The starting design is a nanobody that sits on a helix and a neighbouring strand of its target, an isoleucine-tRNA ligase from a Clostridiales bacterium, using CDR2 and CDR3.

Target sequence: MKLAVDGEILDVVKDYVLITISAKEGFTVAMENNLFVILETTLTQELLDEGYAREFISKVQQMRKNNGYEMMDRIKIFYDGDDEIAKAVNIYMDYIMKETLADALERTGDDSFEKQDLNGHDTGMKLEKL

Starting nanobody: EVQLVESGGGLVEAGGSLRLSCVASGLTSDINAMAWFRQVPGQEREFVSHIAWEYGSTYYADSVKGRFTISRDNAKNAMYLQMNELKPDDTAVYYCAANAGGIVYSRKARYYDFWGQGTQVTVSS

Structure prediction before any mutation:
Amino acid sequence: MKLAVDGEILDVVKDYVLITISAKEGFTVAMENNLFVILETTLTQELLDEGYAREFISKVQQMRKNNGYEMMDRIKIFYDGDDEIAKAVNIYMDYIMKETLADALERTGDDSFEKQDLNGHDTGMKLEKL
Amino acid sequence: EVQLVESGGGLVEAGGSLRLSCVASGLTSDINAMAWFRQVPGQEREFVSHIAWEYGSTYYADSVKGRFTISRDNAKNAMYLQMNELKPDDTAVYYCAANAGGIVYSRKARYYDFWGQGTQVTVSS
Repeated sequence: MKLAVDGEILDVVKDYVLITISAKEGFTVAMENNLFVILETTLTQELLDEGYAREFISKVQQMRKNNGYEMMDRIKIFYDGDDEIAKAVNIYMDYIMKETLADALERTGDDSFEKQDLNGHDTGMKLEKL
Repeated sequence: EVQLVESGGGLVEAGGSLRLSCVASGLTSDINAMAWFRQVPGQEREFVSHIAWEYGSTYYADSVKGRFTISRDNAKNAMYLQMNELKPDDTAVYYCAANAGGIVYSRKARYYDFWGQGTQVTVSS
């Protein structure tokens, strides 16, 4: 295939062609094998809330390991998070408690809590083995 | 102190519906969450459903999912349990429970500070 670029003629082999596709704002385009997939890339609050819940679980599981808890130990969780974290925790509370083997979850503030980063939200956390 | 009063229990045929109400009074600003438990004589209280007071998130025991719906009316300090497709196995005394002091969720009865007197639900076959 021959293209004119800036007044020069190029012989282009299909394998060397870079096709650039720009998506409308709020969408992303992916291309593979001459197929185009357009995805909405605007994060919804629902997706953000699920992400916070998964990070919360991950940090608790890491803290269980670091504290030397046994696999079947039951815990109480304390956390000091902002309202966005608290909302996500409330939506996914049953999921969080099942995945972490928690019997209770309490939102309270204490400067001694271990600082965790939950997708950009600084959150104090503490576990109590039951 | 918080007082909880249940109502709406009764006798219903299998497949029927009942709506339970729980009205909270007293120092209700301390409530973080409310829940329904049920008890068959000789057994421990069993978790039924929970509602987060601030955010309205709802949770259910597996045995009642899709049949029971918990809701609230903050203006009345009230919680409701709509029970549809009732089965004889749902026969129990139903208790309203509330917690204060920071706990936002538990399926364990021991973490609830305030309890109503209970209302009997009987489902005939």

Numbering is sequential along each chain rather than by an antibody scheme. All structures and all shifts in binding here are computed predictions, with no measurement to confirm them.

In CDR2, Tyr55, Ser57 and Tyr59 lie along the target helix from Ala86 to Asp94. CDR3 follows the strand, with Gly102, Val104, Tyr105 and Ser106 hydrogen bonding to the target between its Asp103 and Arg107. The binder's Tyr105 also reaches Met93, Asp94 and Met97 on the helix, and the binder's own Arg107 forms a salt bridge with that Asp94. Every replacement below is in the binder, made on the current lead, which at first is the starting design.

The first candidate, Val104→Phe, scores below the start. The valine rests against the target's Met93 and Leu105 and pairs its backbone with Leu105. With phenylalanine the complex cannot be modelled reliably, perhaps because a ring is too bulky where the two backbones meet.

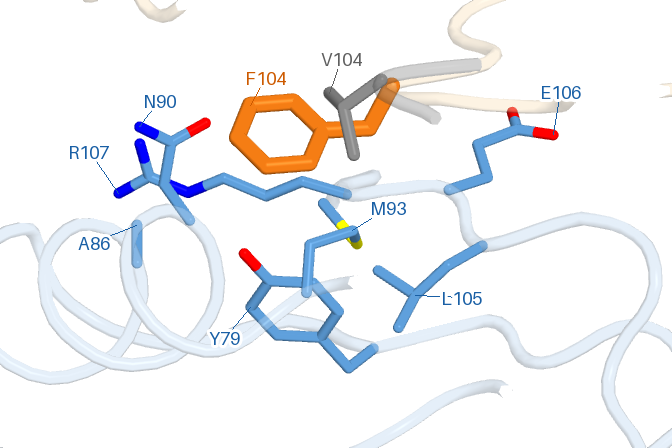
Val104→Phe near the target's Met93, Leu105 and Glu106, with the old side chain gray, the new one orange and target residues blue. Throughout, dashed lines are the polar contacts of just the one model drawn; the text counts only contacts that most of the models share.

Combining Tyr59→His, Gly102→Tyr and Val104→Leu comes out far behind in the prediction. Tyr59 hydrogen bonds to the backbone of the target helix, while Gly102 and Val104 bond to that of the strand. Both parts of the interface are altered at once and no dependable pose emerges, so the blame cannot be divided.

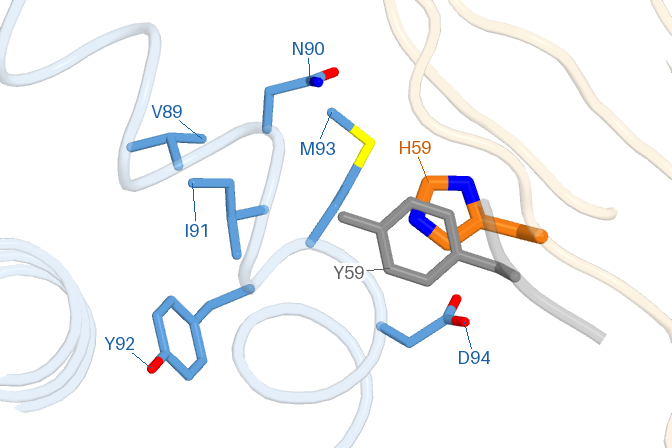
Tyr59→His beside target residues Asn90, Ile91, Met93 and Asp94.

Glu54→Tyr alone scores below the current lead. The glutamate in CDR2 has no consistent contact with the target, and the tyrosine variant's placement is uncertain, so the contacts offer no explanation.

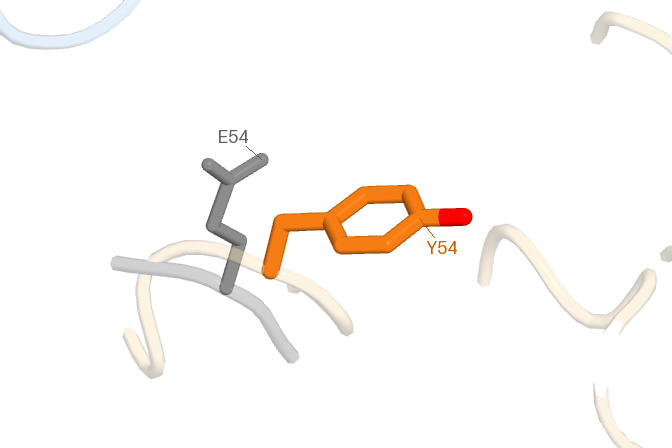
Glu54→Tyr, with no target residue near enough to be drawn.

With Gly101→Lys, Gly102→Ile and Val104→Ile, the candidate falls far behind in the prediction. Gly101 only grazes the target's Glu106, but Gly102 and Val104 pair with the strand. The variant has no trustworthy pose. Losing both glycines may restrict the shape of CDR3, though no replacement is isolated.

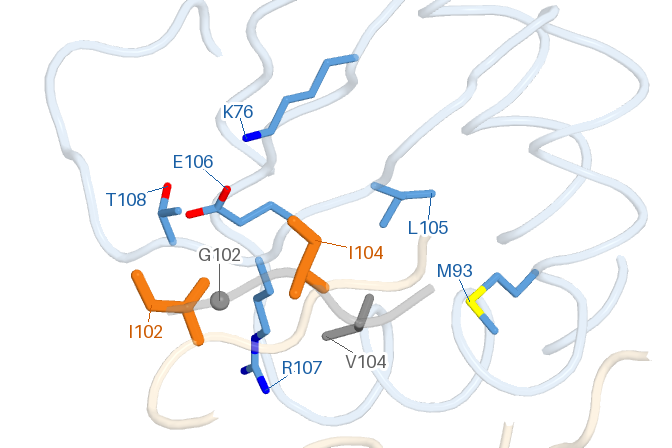
Val104→Ile and Gly102→Ile along the target's Leu105, Glu106 and Arg107.

Glu54→Tyr, Tyr59→Phe and Ile103→Glu together score far above the start, and all three are carried into a new lead. Tyr54 still has no steady partner. Phe59 gives up the tyrosine's hydrogen bonds but stays against the target's Met93. Where Ile103 leaned on the target's Glu106, Glu103 makes a backbone hydrogen bond to the target's Arg107, taking over from Gly102. The binder's Val104 shifts from Met93 to Glu106, its Tyr55 leaves Asn90, and its Lys108 gains a salt bridge to the target's Asp103. An acid near an arginine is plausible chemistry, but the gain belongs to the set as a whole.

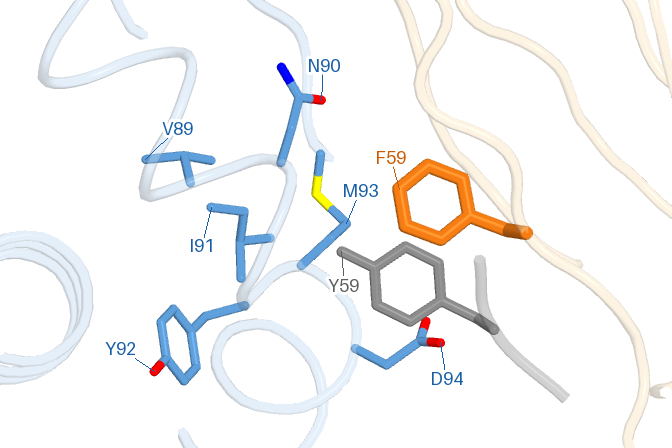
Tyr59→Phe next to the target's Asn90, Met93 and Asp94.

On this lead, Tyr55→Phe comes out far behind in the prediction. The tyrosine lies against the target's Asp83 and Ala86, and removing its hydroxyl leaves the pose unresolved. No hydrogen bond is seen for that hydroxyl here, so the contacts do not account for the drop.

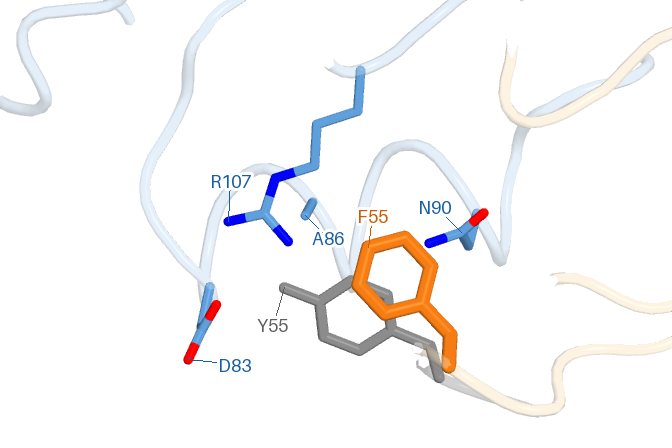
Tyr55→Phe laid onto the earlier design's pose, near the target's Asp83, Ala86 and Asn90.

Ala52→Asn scores above the current lead and is kept. The alanine has no lasting contact, whereas the asparagine's amide hydrogen bonds to the target's Asn90. The binder's Ser57 also gains a hydrogen bond to Asn90, Tyr55 returns to that residue, and Phe59 picks up the target's Asp94. A small polar group here seems to settle CDR2 against the helix.

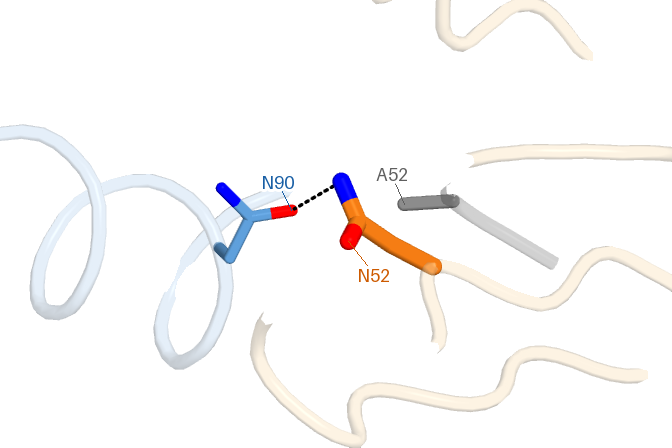
Ala52→Asn beside the target's Asn90.

Phe59→Leu leaves the candidate far behind in the prediction. Leucine touches the same target residues as the ring, Met93 and Asp94. Elsewhere, the binder's Tyr105 loses its hydrogen bond to Asp94 and its Tyr111 leaves the target's Lys76, although its Arg110 gains a salt bridge to the target's Asp103. A flat ring may hold the helix in a position that suits CDR3 better than a branched chain does.

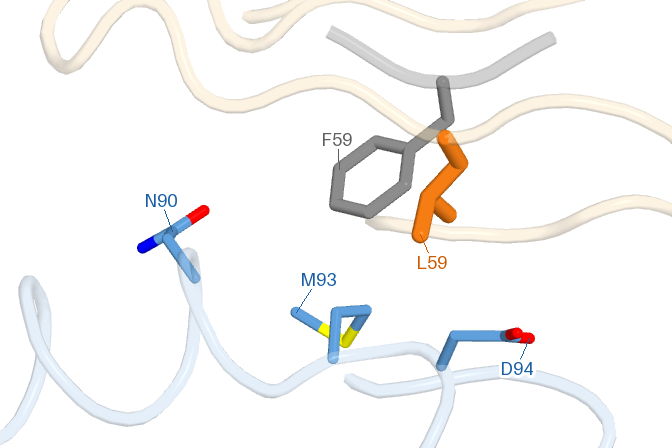
Phe59→Leu against the target's Asn90, Met93 and Asp94.

The candidate with Glu103→Tyr scores far below the lead. Tyrosine still lies against the target's Arg107, but the backbone hydrogen bond is gone, along with the negative charge. The binder's Lys108 also loses the target's Asp103, and Ser57 its hydrogen bond to Asn90. The ring appears to disturb the fit well beyond its own site.

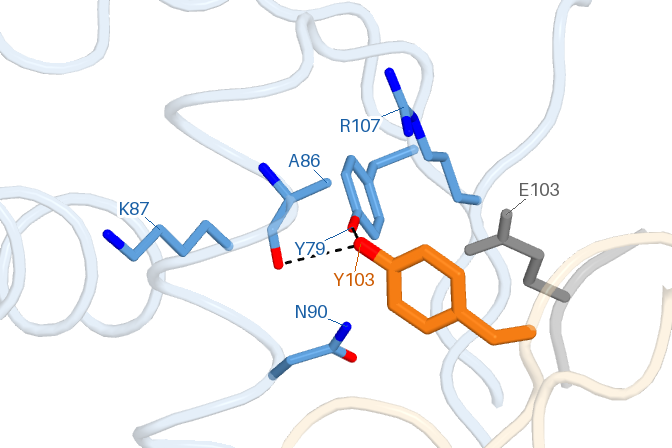
Glu103→Tyr near the target's Arg107, Ala86 and Asn90.

Lys108→Asp also comes out far behind in the prediction. The lysine rests on the target's Asp103 and forms a salt bridge with it, while aspartate puts a second negative charge in the same spot. Attraction turning into repulsion is the likely cause.

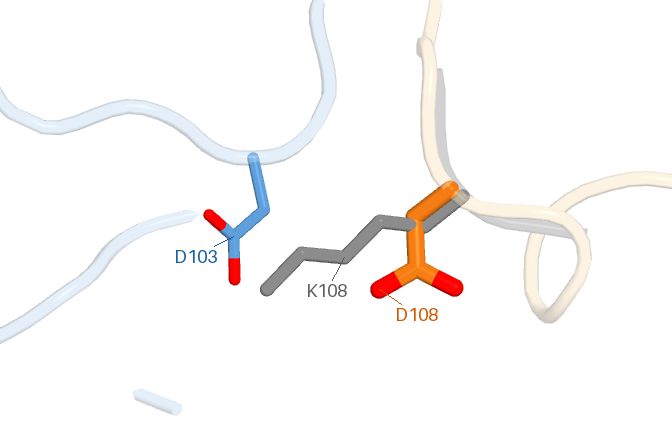
Lys108→Asp facing the target's Asp103.

Replacing Ser57→Gly gives a candidate that scores far below the lead. Serine sits against the target's Asn90 and hydrogen bonds to it. Glycine hardly reaches it, and the binder's Tyr111 loses the target's Lys76. The missing side chain, and possibly a floppier CDR2, could explain this.

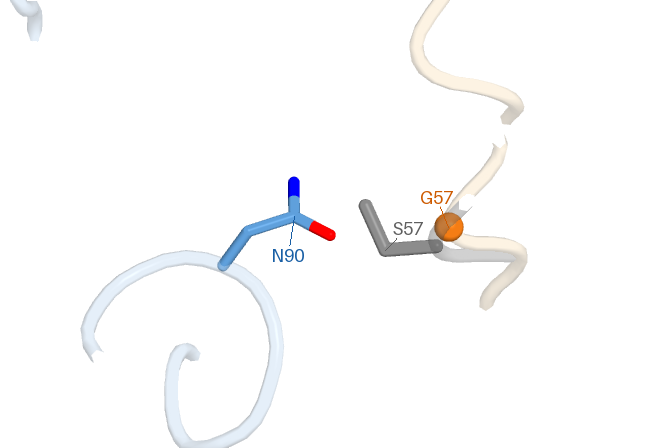
Ser57→Gly beside the target's Asn90.

At the same position, Ser57→Lys comes out behind in the prediction. The long side chain only brushes the target's Asn90 and Ile91, without the hydrogen bond. Taken with the glycine result, this suggests the site suits a short side chain that fits closely against Asn90.

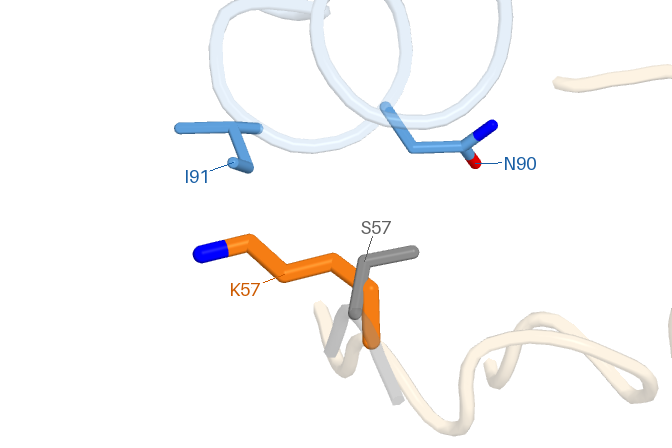
Ser57→Lys near the target's Asn90 and Ile91.

Val104→Asp, Ser106→Tyr and Tyr111→Val, made together, score far below the lead. Val104 contacts the target's Glu106, Ser106 hydrogen bonds to the backbone of its Asp103, and Tyr111 covers its Lys76, Asp103 and Ala104. No reliable pose results. An acid beside Glu106, crowding at position 106 and a lost ring at 111 could each contribute.

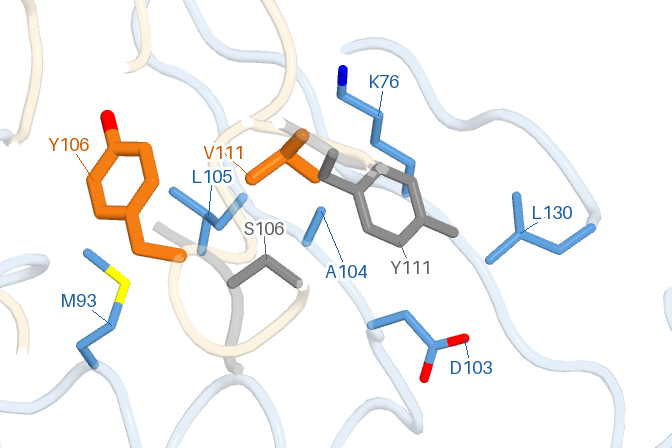
Tyr111→Val and Ser106→Tyr laid onto the earlier design's pose, near the target's Lys76, Asp103 and Ala104.

With Phe59→Asn, the prediction puts the candidate far behind. The ring covers the target's Met93 and Asp94, but asparagine loses Met93 and only skims Asp94. The binder's Ser57 drops its hydrogen bond to Asn90, and its Tyr111 comes off Lys76. Like the leucine result, this points to a need for a broad, nonpolar face on the methionine.

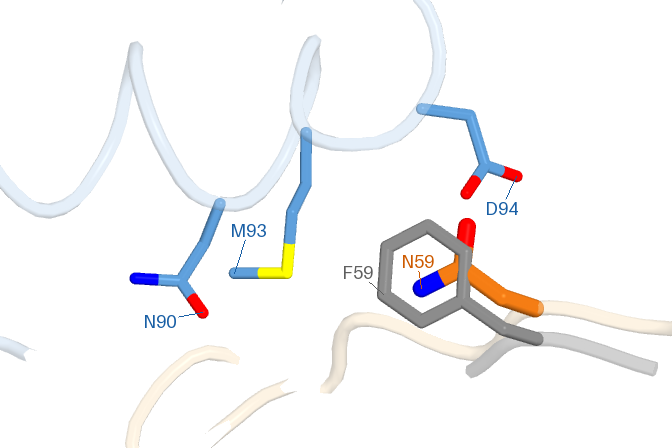
Phe59→Asn by the target's Asn90, Met93 and Asp94.

Tyr55→Phe, now made with Asn52 present, scores above the current lead and takes its place. In this background the tyrosine hydrogen bonds to the target's Asp83 and Arg107 and touches Ala86, Lys87 and Asn90. Phenylalanine keeps just Ala86 and Lys87. The hydrogen bonds from the binder's Asn52 and Ser57 to Asn90 also disappear, as does the contact of Phe59 with Asp94, so the contacts do not explain the gain. Only Asn52 separates this candidate from the earlier Phe55 one, which suggests that the two positions depend on each other.

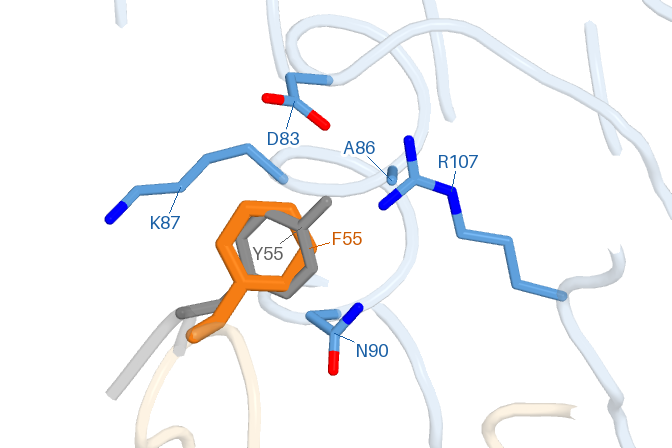
Tyr55→Phe among the target's Asp83, Ala86, Lys87, Asn90 and Arg107.

The combination of Tyr54→Trp, Phe59→Tyr and Arg110→Leu comes out far behind in the prediction. In the current lead, Tyr54 lies against the target's Asp83 and hydrogen bonds to it, whereas tryptophan finds no stable contact. Tyr59 keeps the target's Met93 and adds hydrogen bonds to Asn90, though the binder's Ser57 moves off that residue. Leu110 loses the arginine's faint contact with the target's Leu130. Losing Asp83 may matter, but no replacement can be singled out.

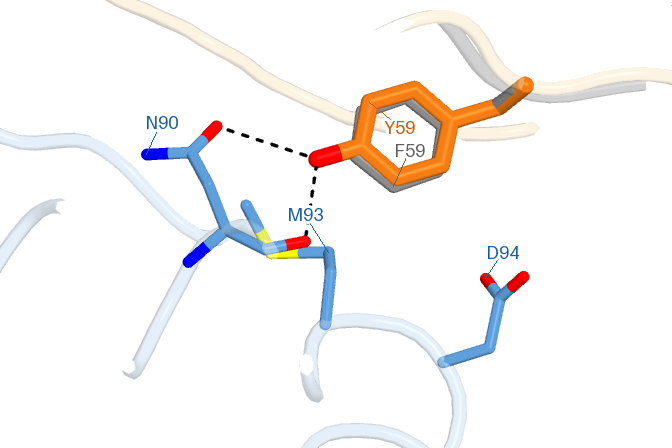
Phe59→Tyr alongside the target's Asn90, Met93 and Asp94.

A candidate carrying Glu103→Thr, Val104→Lys and Lys108→Gln scores far below the lead. Glu103 by now has a salt bridge to the target's Arg107 as well as its backbone bond, Val104 touches the target's Glu106, and Lys108 pairs with its Asp103. The variant cannot be placed with confidence. Removing both charge pairs is a plausible reason, but the change at 104 could also be responsible.

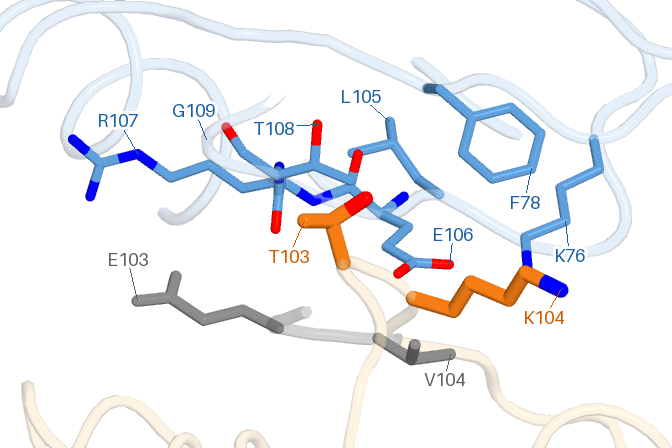
Glu103→Thr and Val104→Lys laid onto the earlier design's pose, along the target's Leu105, Glu106 and Arg107.

The best design overall carries Ala52→Asn, Glu54→Tyr, Tyr55→Phe, Tyr59→Phe and Ile103→Glu. It comes out far ahead of the start in the prediction, with a confidently modelled interface.

Final nanobody: EVQLVESGGGLVEAGGSLRLSCVASGLTSDINAMAWFRQVPGQEREFVSHINWYFGSTFYADSVKGRFTISRDNAKNAMYLQMNELKPDDTAVYYCAANAGGEVYSRKARYYDFWGQGTQVTVSS

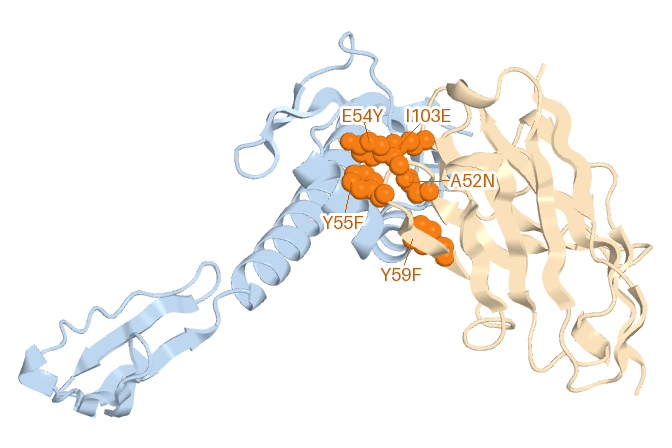
The whole final complex, with the target pale blue, the binder pale orange and side chains that differ from the start as orange spheres.

Along the target strand, the predictions favor a CDR3 that pairs backbone to backbone and matches the charges: glutamate at binder position 103 for the target's Arg107, and lysine at 108 for its Asp103. Between them, valine is the choice at 104, since every candidate that changes it falls behind, although only phenylalanine is tested alone. The binder's Ser106 and Tyr111 cover the target's Asp103 and Ala104, while its Tyr105 and Arg107 hold Asp94 on the helix. These four persist throughout the leads but are never varied singly.

On the helix, the predictions favor phenylalanine at 59 over Met93, a small serine at 57 against Asn90, and asparagine at 52. With that asparagine in place, they prefer phenylalanine at 55 over Ala86 and Lys87. Tyrosine at 54 reaches Asp83 in the final model, but is unhelpful alone on the starting design. They argue against an acid at 108, a bulky ring at 103 or 104, glycine or lysine at 57, and leucine or asparagine at 59.